The binder covers a face of a DUF2622 domain-containing protein from Morganellaceae where the end of a helix lies beside short strands and their connecting loops. The surface mixes charged, polar and hydrophobic side chains with exposed backbone. The binder is a nanobody, numbered sequentially along its chain rather than by an antibody scheme. All structures and effects on binding here are computed, not measured, and may be mistaken.

Target sequence: MANYLVRVEIYDASYKEYDELHERMLRLGFYRRITSSDGKNHNLPDGTYFGTSDWEKTTILSRVMNASKPLSKREPAVFVGVLADWAASLYQSN

Starting nanobody: DVQLQESGGGLVQAGGSLRLSCAASGSILSLEAIGWWRQAPGKEREFVARIILGDIIQLADSVKGRFTISIDSAENTLALQMNRLKPEDTAVYYCFAYLRGGYWGQGTQVTVSS

Backbone model:
Amino acid sequence: MANYLVRVEIYDASYKEYDELHERMLRLGFYRRITSSDGKNHNLPDGTYFGTSDWEKTTILSRVMNASKPLSKREPAVFVGVLADWAASLYQSN
Amino acid sequence: DVQLQESGGGLVQAGGSLRLSCAASGSILSLEAIGWWRQAPGKEREFVARIILGDIIQLADSVKGRFTISIDSAENTLALQMNRLKPEDTAVYYCFAYLRGGYWGQGTQVTVSS
Repeated sequence: MANYLVRVEIYDASYKEYDELHERMLRLGFYRRITSSDGKNHNLPDGTYFGTSDWEKTTILSRVMNASKPLSKREPAVFVGVLADWAASLYQSN
Repeated sequence: DVQLQESGGGLVQAGGSLRLSCAASGSILSLEAIGWWRQAPGKEREFVARIILGDIIQLADSVKGRFTISIDSAENTLALQMNRLKPEDTAVYYCFAYLRGGYWGQGTQVTVSS
């Protein structure tokens, strides 16, 4: 079980494909906002997702590639990182 | 805003069972995700179990085969059935809901004595 940051870039896509990407990432357990223990929500940069998973990073990569490939006109770019600790300057929303 | 209220915590001997409940202010089936996290003293909050979009169930490896997560749509509650409890399951258990952002409950204490 680890915290992951996943960056996904799809190419030559419309607003419709980005909305579908968000839904597919949600089904994999990856959210566009990170929620601190005090309940504050922070917007991650576009194409950036956060989640907790017991999958290995290579499994997450494969699943995200499969989810994103149909939405992109060329091979999507996907980066998966284990998030041990972090610092950020992010726009907060309640 | 989603408001969450946990109940069902308490003291139980190792090998015993507890059932936690989480009541939500809005329709639980409209949530993108809802689940359970826990925090033991001196540790970071860790994932236990969740239901995504009302049908995808994920459990942490440490609780698979012992814990069951479910939604009671008639009562609008999330439940965590915890069986074969171990002292290492001792923690504050938090309900967490995601709907375009995350919301935490206040937590309920579970203590498993040996």

At the start, the binder's Glu32 in CDR1 and Ile52, Leu53 and Ile56 in CDR2 rest against the target's helix at Leu26 and Arg27. Binder Arg50 hydrogen-bonds to target Tyr31 and the backbone of Thr52, while CDR3 runs along target Arg33, Thr35 and Asn41. Every substitution below is in the binder, and the starting design is the first running best.

The first variant changes glutamate 32 to leucine, leucine 53 to glutamate, aspartate 55 to glutamate and leucine 99 to arginine, and is far less likely to bind, by the model. Positions 32 and 53 both lean on target Leu26 beforehand, while the other two have no steady partner. Putting a charge against that leucine may be costly, but the variant has no reliable pose to check.

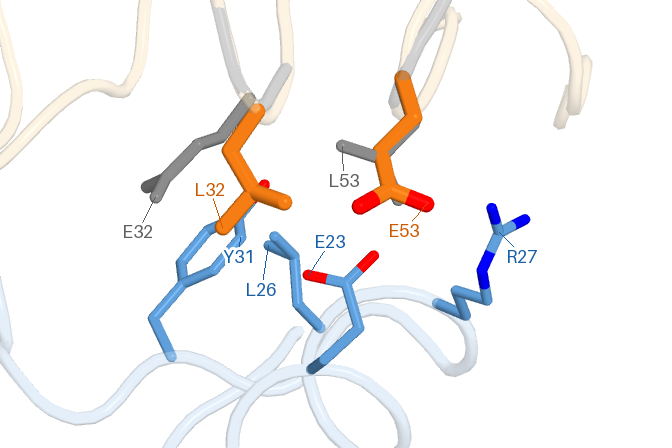
Leucine 53 to glutamate and glutamate 32 to leucine, overlaid on the earlier pose near target Glu23, Leu26 and Arg27, with old side chains gray, new ones orange and target residues blue. In every panel, a dashed line is a polar contact in that particular model; the text goes by what most predictions agree on, which may be fewer bonds.

Arginine 50 to isoleucine, leucine 53 to tyrosine and arginine 100 to tyrosine give a much poorer predicted binder, with no dependable placement. Isoleucine's side chain cannot make Arg50's hydrogen bonds to target Tyr31 and Thr52, a plausible cause. Position 100 holds target Arg33 through its backbone, so its part is harder to judge.

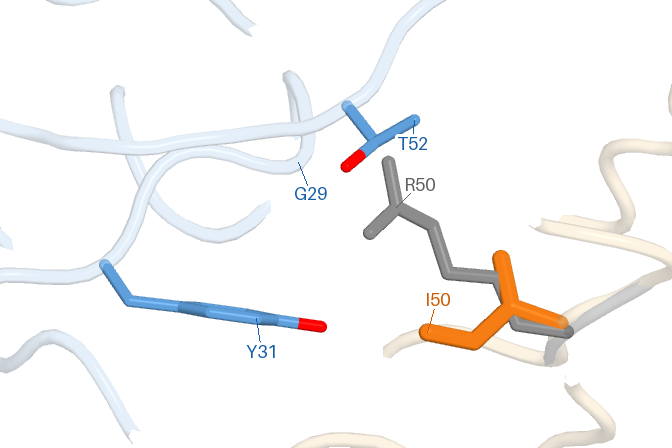
Arginine 50 to isoleucine, overlaid on the earlier pose beside target Gly29, Tyr31 and Thr52.

With arginine 50 to tyrosine, isoleucine 52 to leucine, leucine 59 to glycine and phenylalanine 96 to methionine, the model finds binding far less likely and settles on no pose. Tyrosine can donate a hydrogen bond but lacks arginine's flexible reach. Packing by binder Ile52 on the helix and Phe96 on target Thr35 may also suffer.

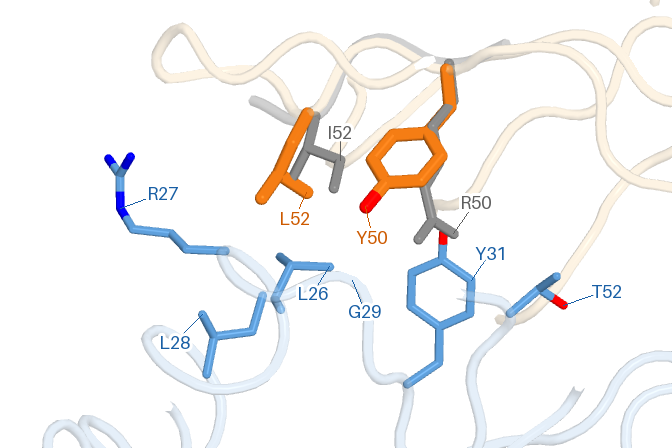
Arginine 50 to tyrosine and isoleucine 52 to leucine, overlaid on the earlier pose near target Leu26, Arg27, Tyr31 and Thr52.

Leucine 53 to tyrosine, paired with glycine 101 to arginine, makes a far poorer predicted binder. Leu53 sits on target Leu26 and Arg27, and Gly101 only grazes target Arg33, Thr35 and Asn41. Either larger side chain could crowd its site, though the uncertain pose cannot show which.

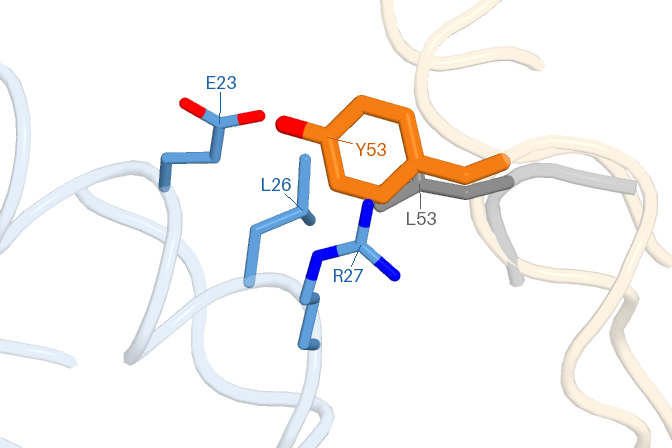
Leucine 53 to tyrosine beside target Glu23, Leu26 and Arg27.

The variant with isoleucine 56 to arginine, arginine 100 to lysine and glycine 102 to leucine is more likely to bind, by the model, and becomes the running best. Where Ile56 lay against target Arg27, Arg56 hydrogen-bonds to that residue's backbone and packs on target Trp55. Leu102 keeps glycine's backbone bond to target Asn41, loses the one to Thr35, and adds packing on Arg33 and Asn41. Lys100 gives up the backbone bond to target Arg33.

The pose also shifts: binder Tyr103 reaches target Asn94, binder Tyr98 takes over from Ile52 and Leu53 on target Leu26, and Arg50 releases target Tyr31. The new packing may drive the gain, but no substitution can be credited alone.

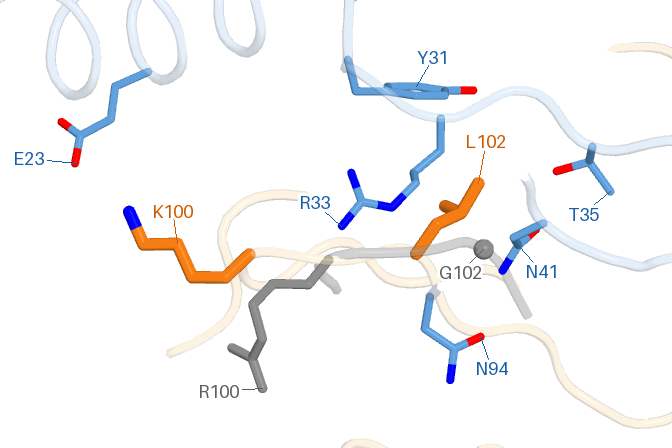
Glycine 102 to leucine and arginine 100 to lysine near target Tyr31, Arg33, Asn41 and Asn94.

Built on that design, arginine 50 to threonine with leucine 102 to phenylalanine is much less likely to bind, by the model, and has no trustworthy pose. Threonine is probably too short to reach the backbone of target Thr52, and a rigid ring may not fit where leucine meets target Arg33 and Asn41.

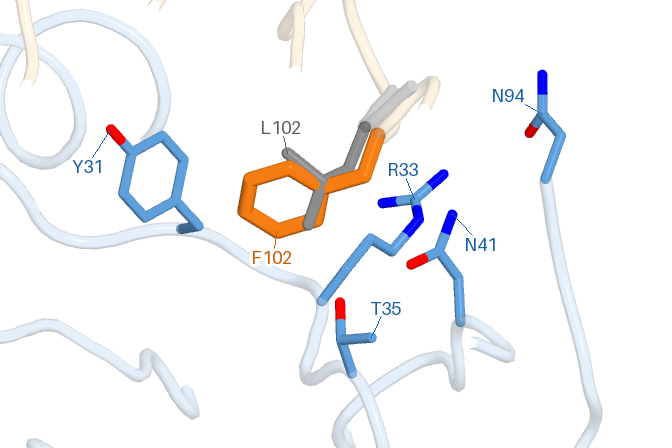
Leucine 102 to phenylalanine among target Tyr31, Arg33, Thr35 and Asn41.

Isoleucine 52 to glutamine and glutamine 58 to leucine produce a far better predicted binder, and both carry forward. Ile52 only packed on target Arg27, whereas Gln52 hydrogen-bonds to the backbone of Leu26 and Arg27. An amide suits a helix end, where backbone carbonyls often lack partners. Gln58 had no steady contact, but Leu58 nestles against target Met1, Thr52, Ser53 and Asp54. Nearby, target Asp54 loses both a salt bridge with binder Lys64 and an unfavorable neighbor in binder Asp61. Either substitution, or both, could account for the gain.

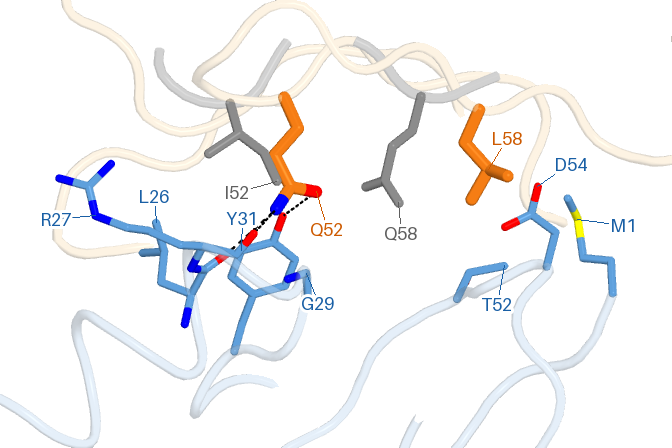
Isoleucine 52 to glutamine and glutamine 58 to leucine near target Met1, Leu26, Arg27, Thr52 and Asp54.

Changing arginine 56 to lysine and leucine 58 to alanine leaves a much poorer predicted binder that the model cannot place reliably. Alanine is too small to cover leucine's patch around target Met1. Lysine keeps the charge but lacks the flat guanidinium group, which may help arginine lie against target Trp55.

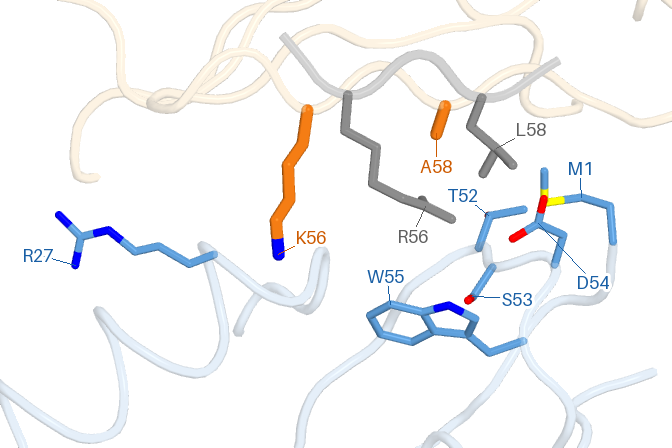
Leucine 58 to alanine and arginine 56 to lysine beside target Met1, Thr52, Asp54 and Trp55.

Arginine 56 to lysine, this time with leucine 102 to histidine and tyrosine 103 to phenylalanine, is far less likely to bind, by the model. No firm pose emerges. The substitutions alter packing on target Trp55, on Arg33 and Asn41, and on Asn94, respectively, so lysine is a recurring suspect but not an isolated cause.

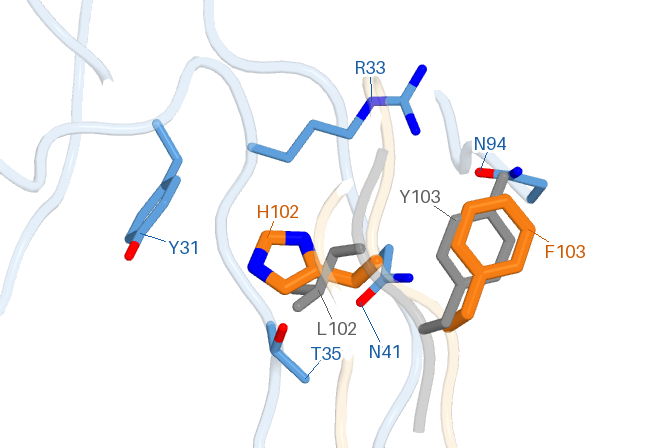
Leucine 102 to histidine and tyrosine 103 to phenylalanine near target Arg33, Asn41 and Asn94.

Together, glutamate 32 to tyrosine, glycine 54 to lysine, phenylalanine 96 to leucine and leucine 99 to glutamine give a better predicted binder, the new running best. Glu32 sat close to the like charge of target Glu23. Tyr32 hydrogen-bonds to that glutamate instead, and extends the packing from target Leu26 to Arg27. Binder Lys54 and Leu96 have no steady contact and Gln99 only brushes target Leu26, so tyrosine is the likeliest contributor, though it is not tested alone. Binder Arg56 also gains a hydrogen bond to target Ser53.

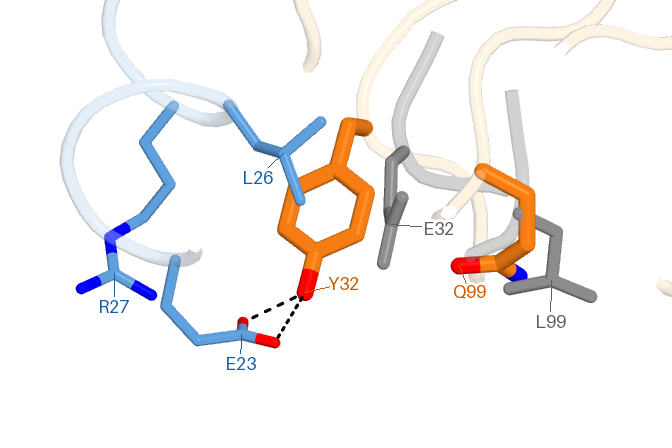
Glutamate 32 to tyrosine and leucine 99 to glutamine beside target Glu23, Leu26 and Arg27.

After tyrosine 32 to phenylalanine and tyrosine 98 to asparagine, the design is much less likely to bind, by the model. Phe32 still packs on the helix but has no hydroxyl for target Glu23, and Asn98 still touches target Tyr31 with a smaller surface. Binder Gln52 loses hydrogen bonds to target Leu26 and Tyr31, and Arg56 loses its bond to Ser53, suggesting that the two tyrosines help seat CDR2.

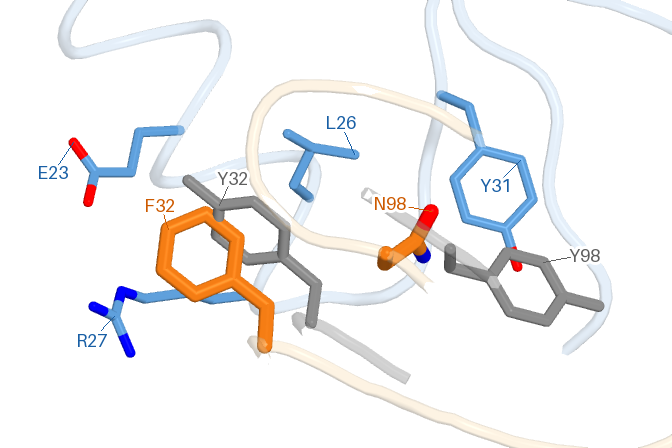
Tyrosine 32 to phenylalanine and tyrosine 98 to asparagine near target Glu23, Leu26, Arg27 and Tyr31.

A variant combining isoleucine 34 to valine, glutamine 52 to valine and leucine 102 to glycine is a far poorer predicted binder, without a dependable pose. Ile34 has no steady target contact. Valine cannot reproduce Gln52's hydrogen bonds to target Leu26, Arg27 and Tyr31, and glycine removes the side chain resting on target Arg33 and Asn41.

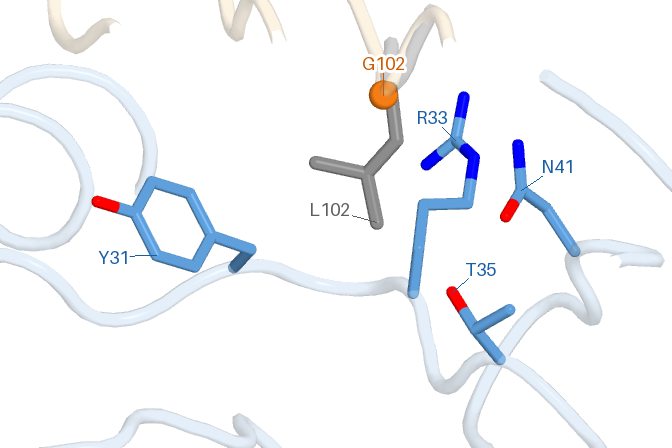
Leucine 102 to glycine, overlaid on the earlier pose beside target Tyr31, Arg33, Thr35 and Asn41.

The model rates tyrosine 32 to asparagine, leucine 58 to glutamine, leucine 59 to phenylalanine and leucine 102 to valine as far less likely to bind. Asn32 retains only target Leu26, losing Glu23 and Arg27, and Gln58 no longer packs on target Ser53. Val102 keeps its packing but loses leucine's backbone bond with target Asn94. Position 59 just skims target Met1 either way. Several modest losses appear to add up.

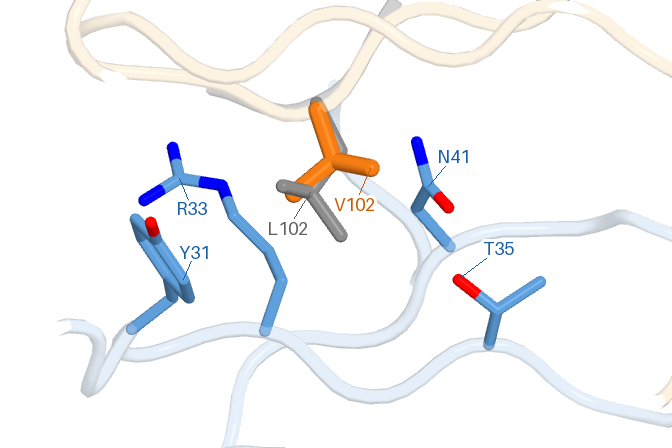
Leucine 102 to valine among target Tyr31, Arg33, Thr35 and Asn41.

Arginine 50 to asparagine, lysine 100 to histidine and leucine 102 to tyrosine yield a much poorer predicted binder with an unsettled pose. In the running best, Lys100 forms a salt bridge with target Glu23, which a mostly neutral histidine is unlikely to keep. Asparagine may fall short of target Thr52, and tyrosine may crowd leucine's site.

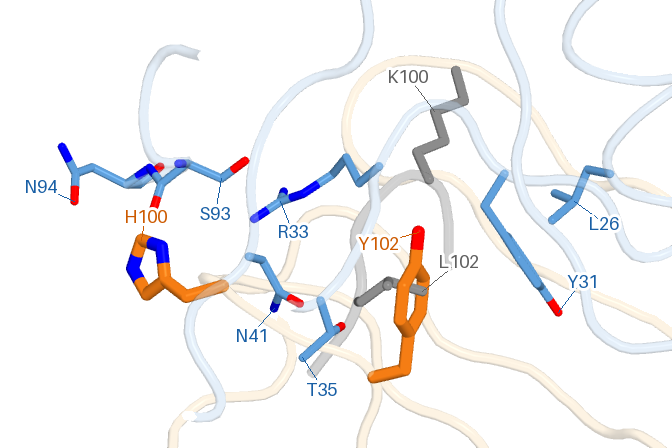
Leucine 102 to tyrosine and lysine 100 to histidine near target Leu26, Arg33, Asn41 and Asn94.

With arginine 50 to leucine, glycine 101 to phenylalanine and leucine 102 to glycine, binding is far less likely, by the model, and no placement is convincing. The side chains that bond to target Thr52 and pack on target Arg33 both go, while a ring arrives where glycine barely meets target Asn94. Any of these could be responsible.

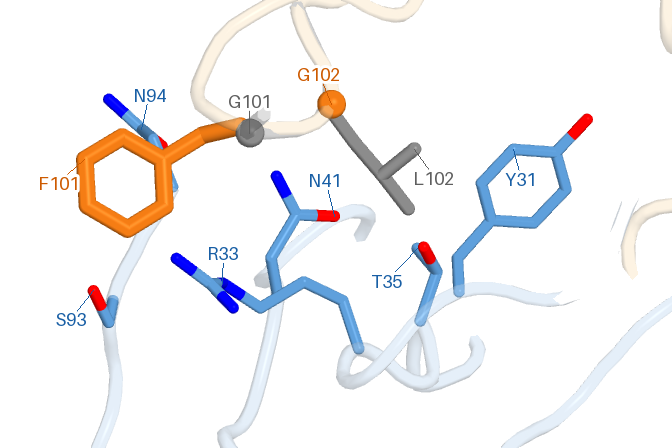
Leucine 102 to glycine and glycine 101 to phenylalanine, overlaid on the earlier pose near target Arg33, Asn41 and Asn94.

Leucine 58 to lysine, lysine 100 to arginine and glycine 101 to lysine make a far poorer predicted binder. Opposite charges at target Asp54 and Glu23 might seem to welcome the first two, yet no reliable pose results. Losing leucine's packing around target Met1, or glycine's flexibility in CDR3, may matter more than charge.

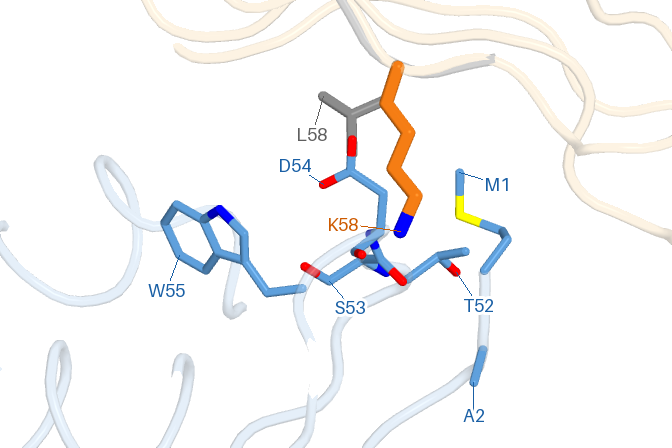
Leucine 58 to lysine, overlaid on the earlier pose beside target Met1, Thr52, Ser53 and Asp54.

The variant with leucine 59 to phenylalanine, tyrosine 98 to arginine and leucine 102 to alanine is much less likely to bind, by the model, and lacks a clear pose. Leu59 hardly touches the target. More plausibly, arginine replaces a ring on target Tyr31 with a positive charge near target Arg33, while alanine strips away most of Leu102's packing.

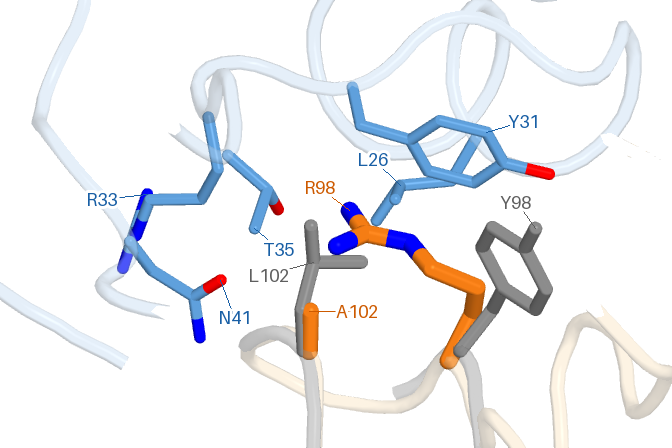
Leucine 102 to alanine and tyrosine 98 to arginine, overlaid on the earlier pose near target Tyr31, Arg33 and Asn41.

The best design overall is the one that introduces Tyr32, Lys54, Leu96 and Gln99, keeping the earlier Gln52, Arg56, Leu58, Lys100 and Leu102. It is a far better predicted binder than the start, and its interface is modelled with confidence.

Final nanobody: DVQLQESGGGLVQAGGSLRLSCAASGSILSLYAIGWWRQAPGKEREFVARIQLKDRILLADSVKGRFTISIDSAENTLALQMNRLKPEDTAVYYCLAYQKGLYWGQGTQVTVSS

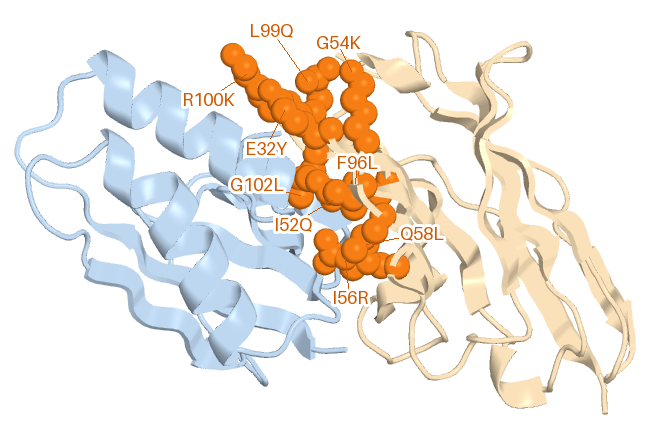
The whole final complex, with the target pale blue, the binder pale orange and side chains that differ from the start as orange spheres.

At the target's helix, the predictions favor hydrogen-bond donors and a positive charge: binder Tyr32 and Lys100 for Glu23, and Gln52 for the backbone of Leu26 and Arg27. Around target residues 52 to 55, they favor long arginines at binder 50, reaching the Thr52 backbone, and 56, engaging Ser53, Asp54 and Trp55. Beside these, binder Leu58 and Phe47 pack on target Met1. Across target Tyr31, Arg33 and Asn41, they favor an aromatic ring at binder 98 and a medium-sized, branched leucine at 102.

The predictions argue against an acid facing target Glu23, replacing binder Arg50 or Leu53, lysine at 56, small or polar residues at 58, enlarging Gly101, and rings or smaller side chains at 102. Because every variant changes several positions, these preferences are inferences from combinations, strongest where they recur, as at binder positions 50 and 102.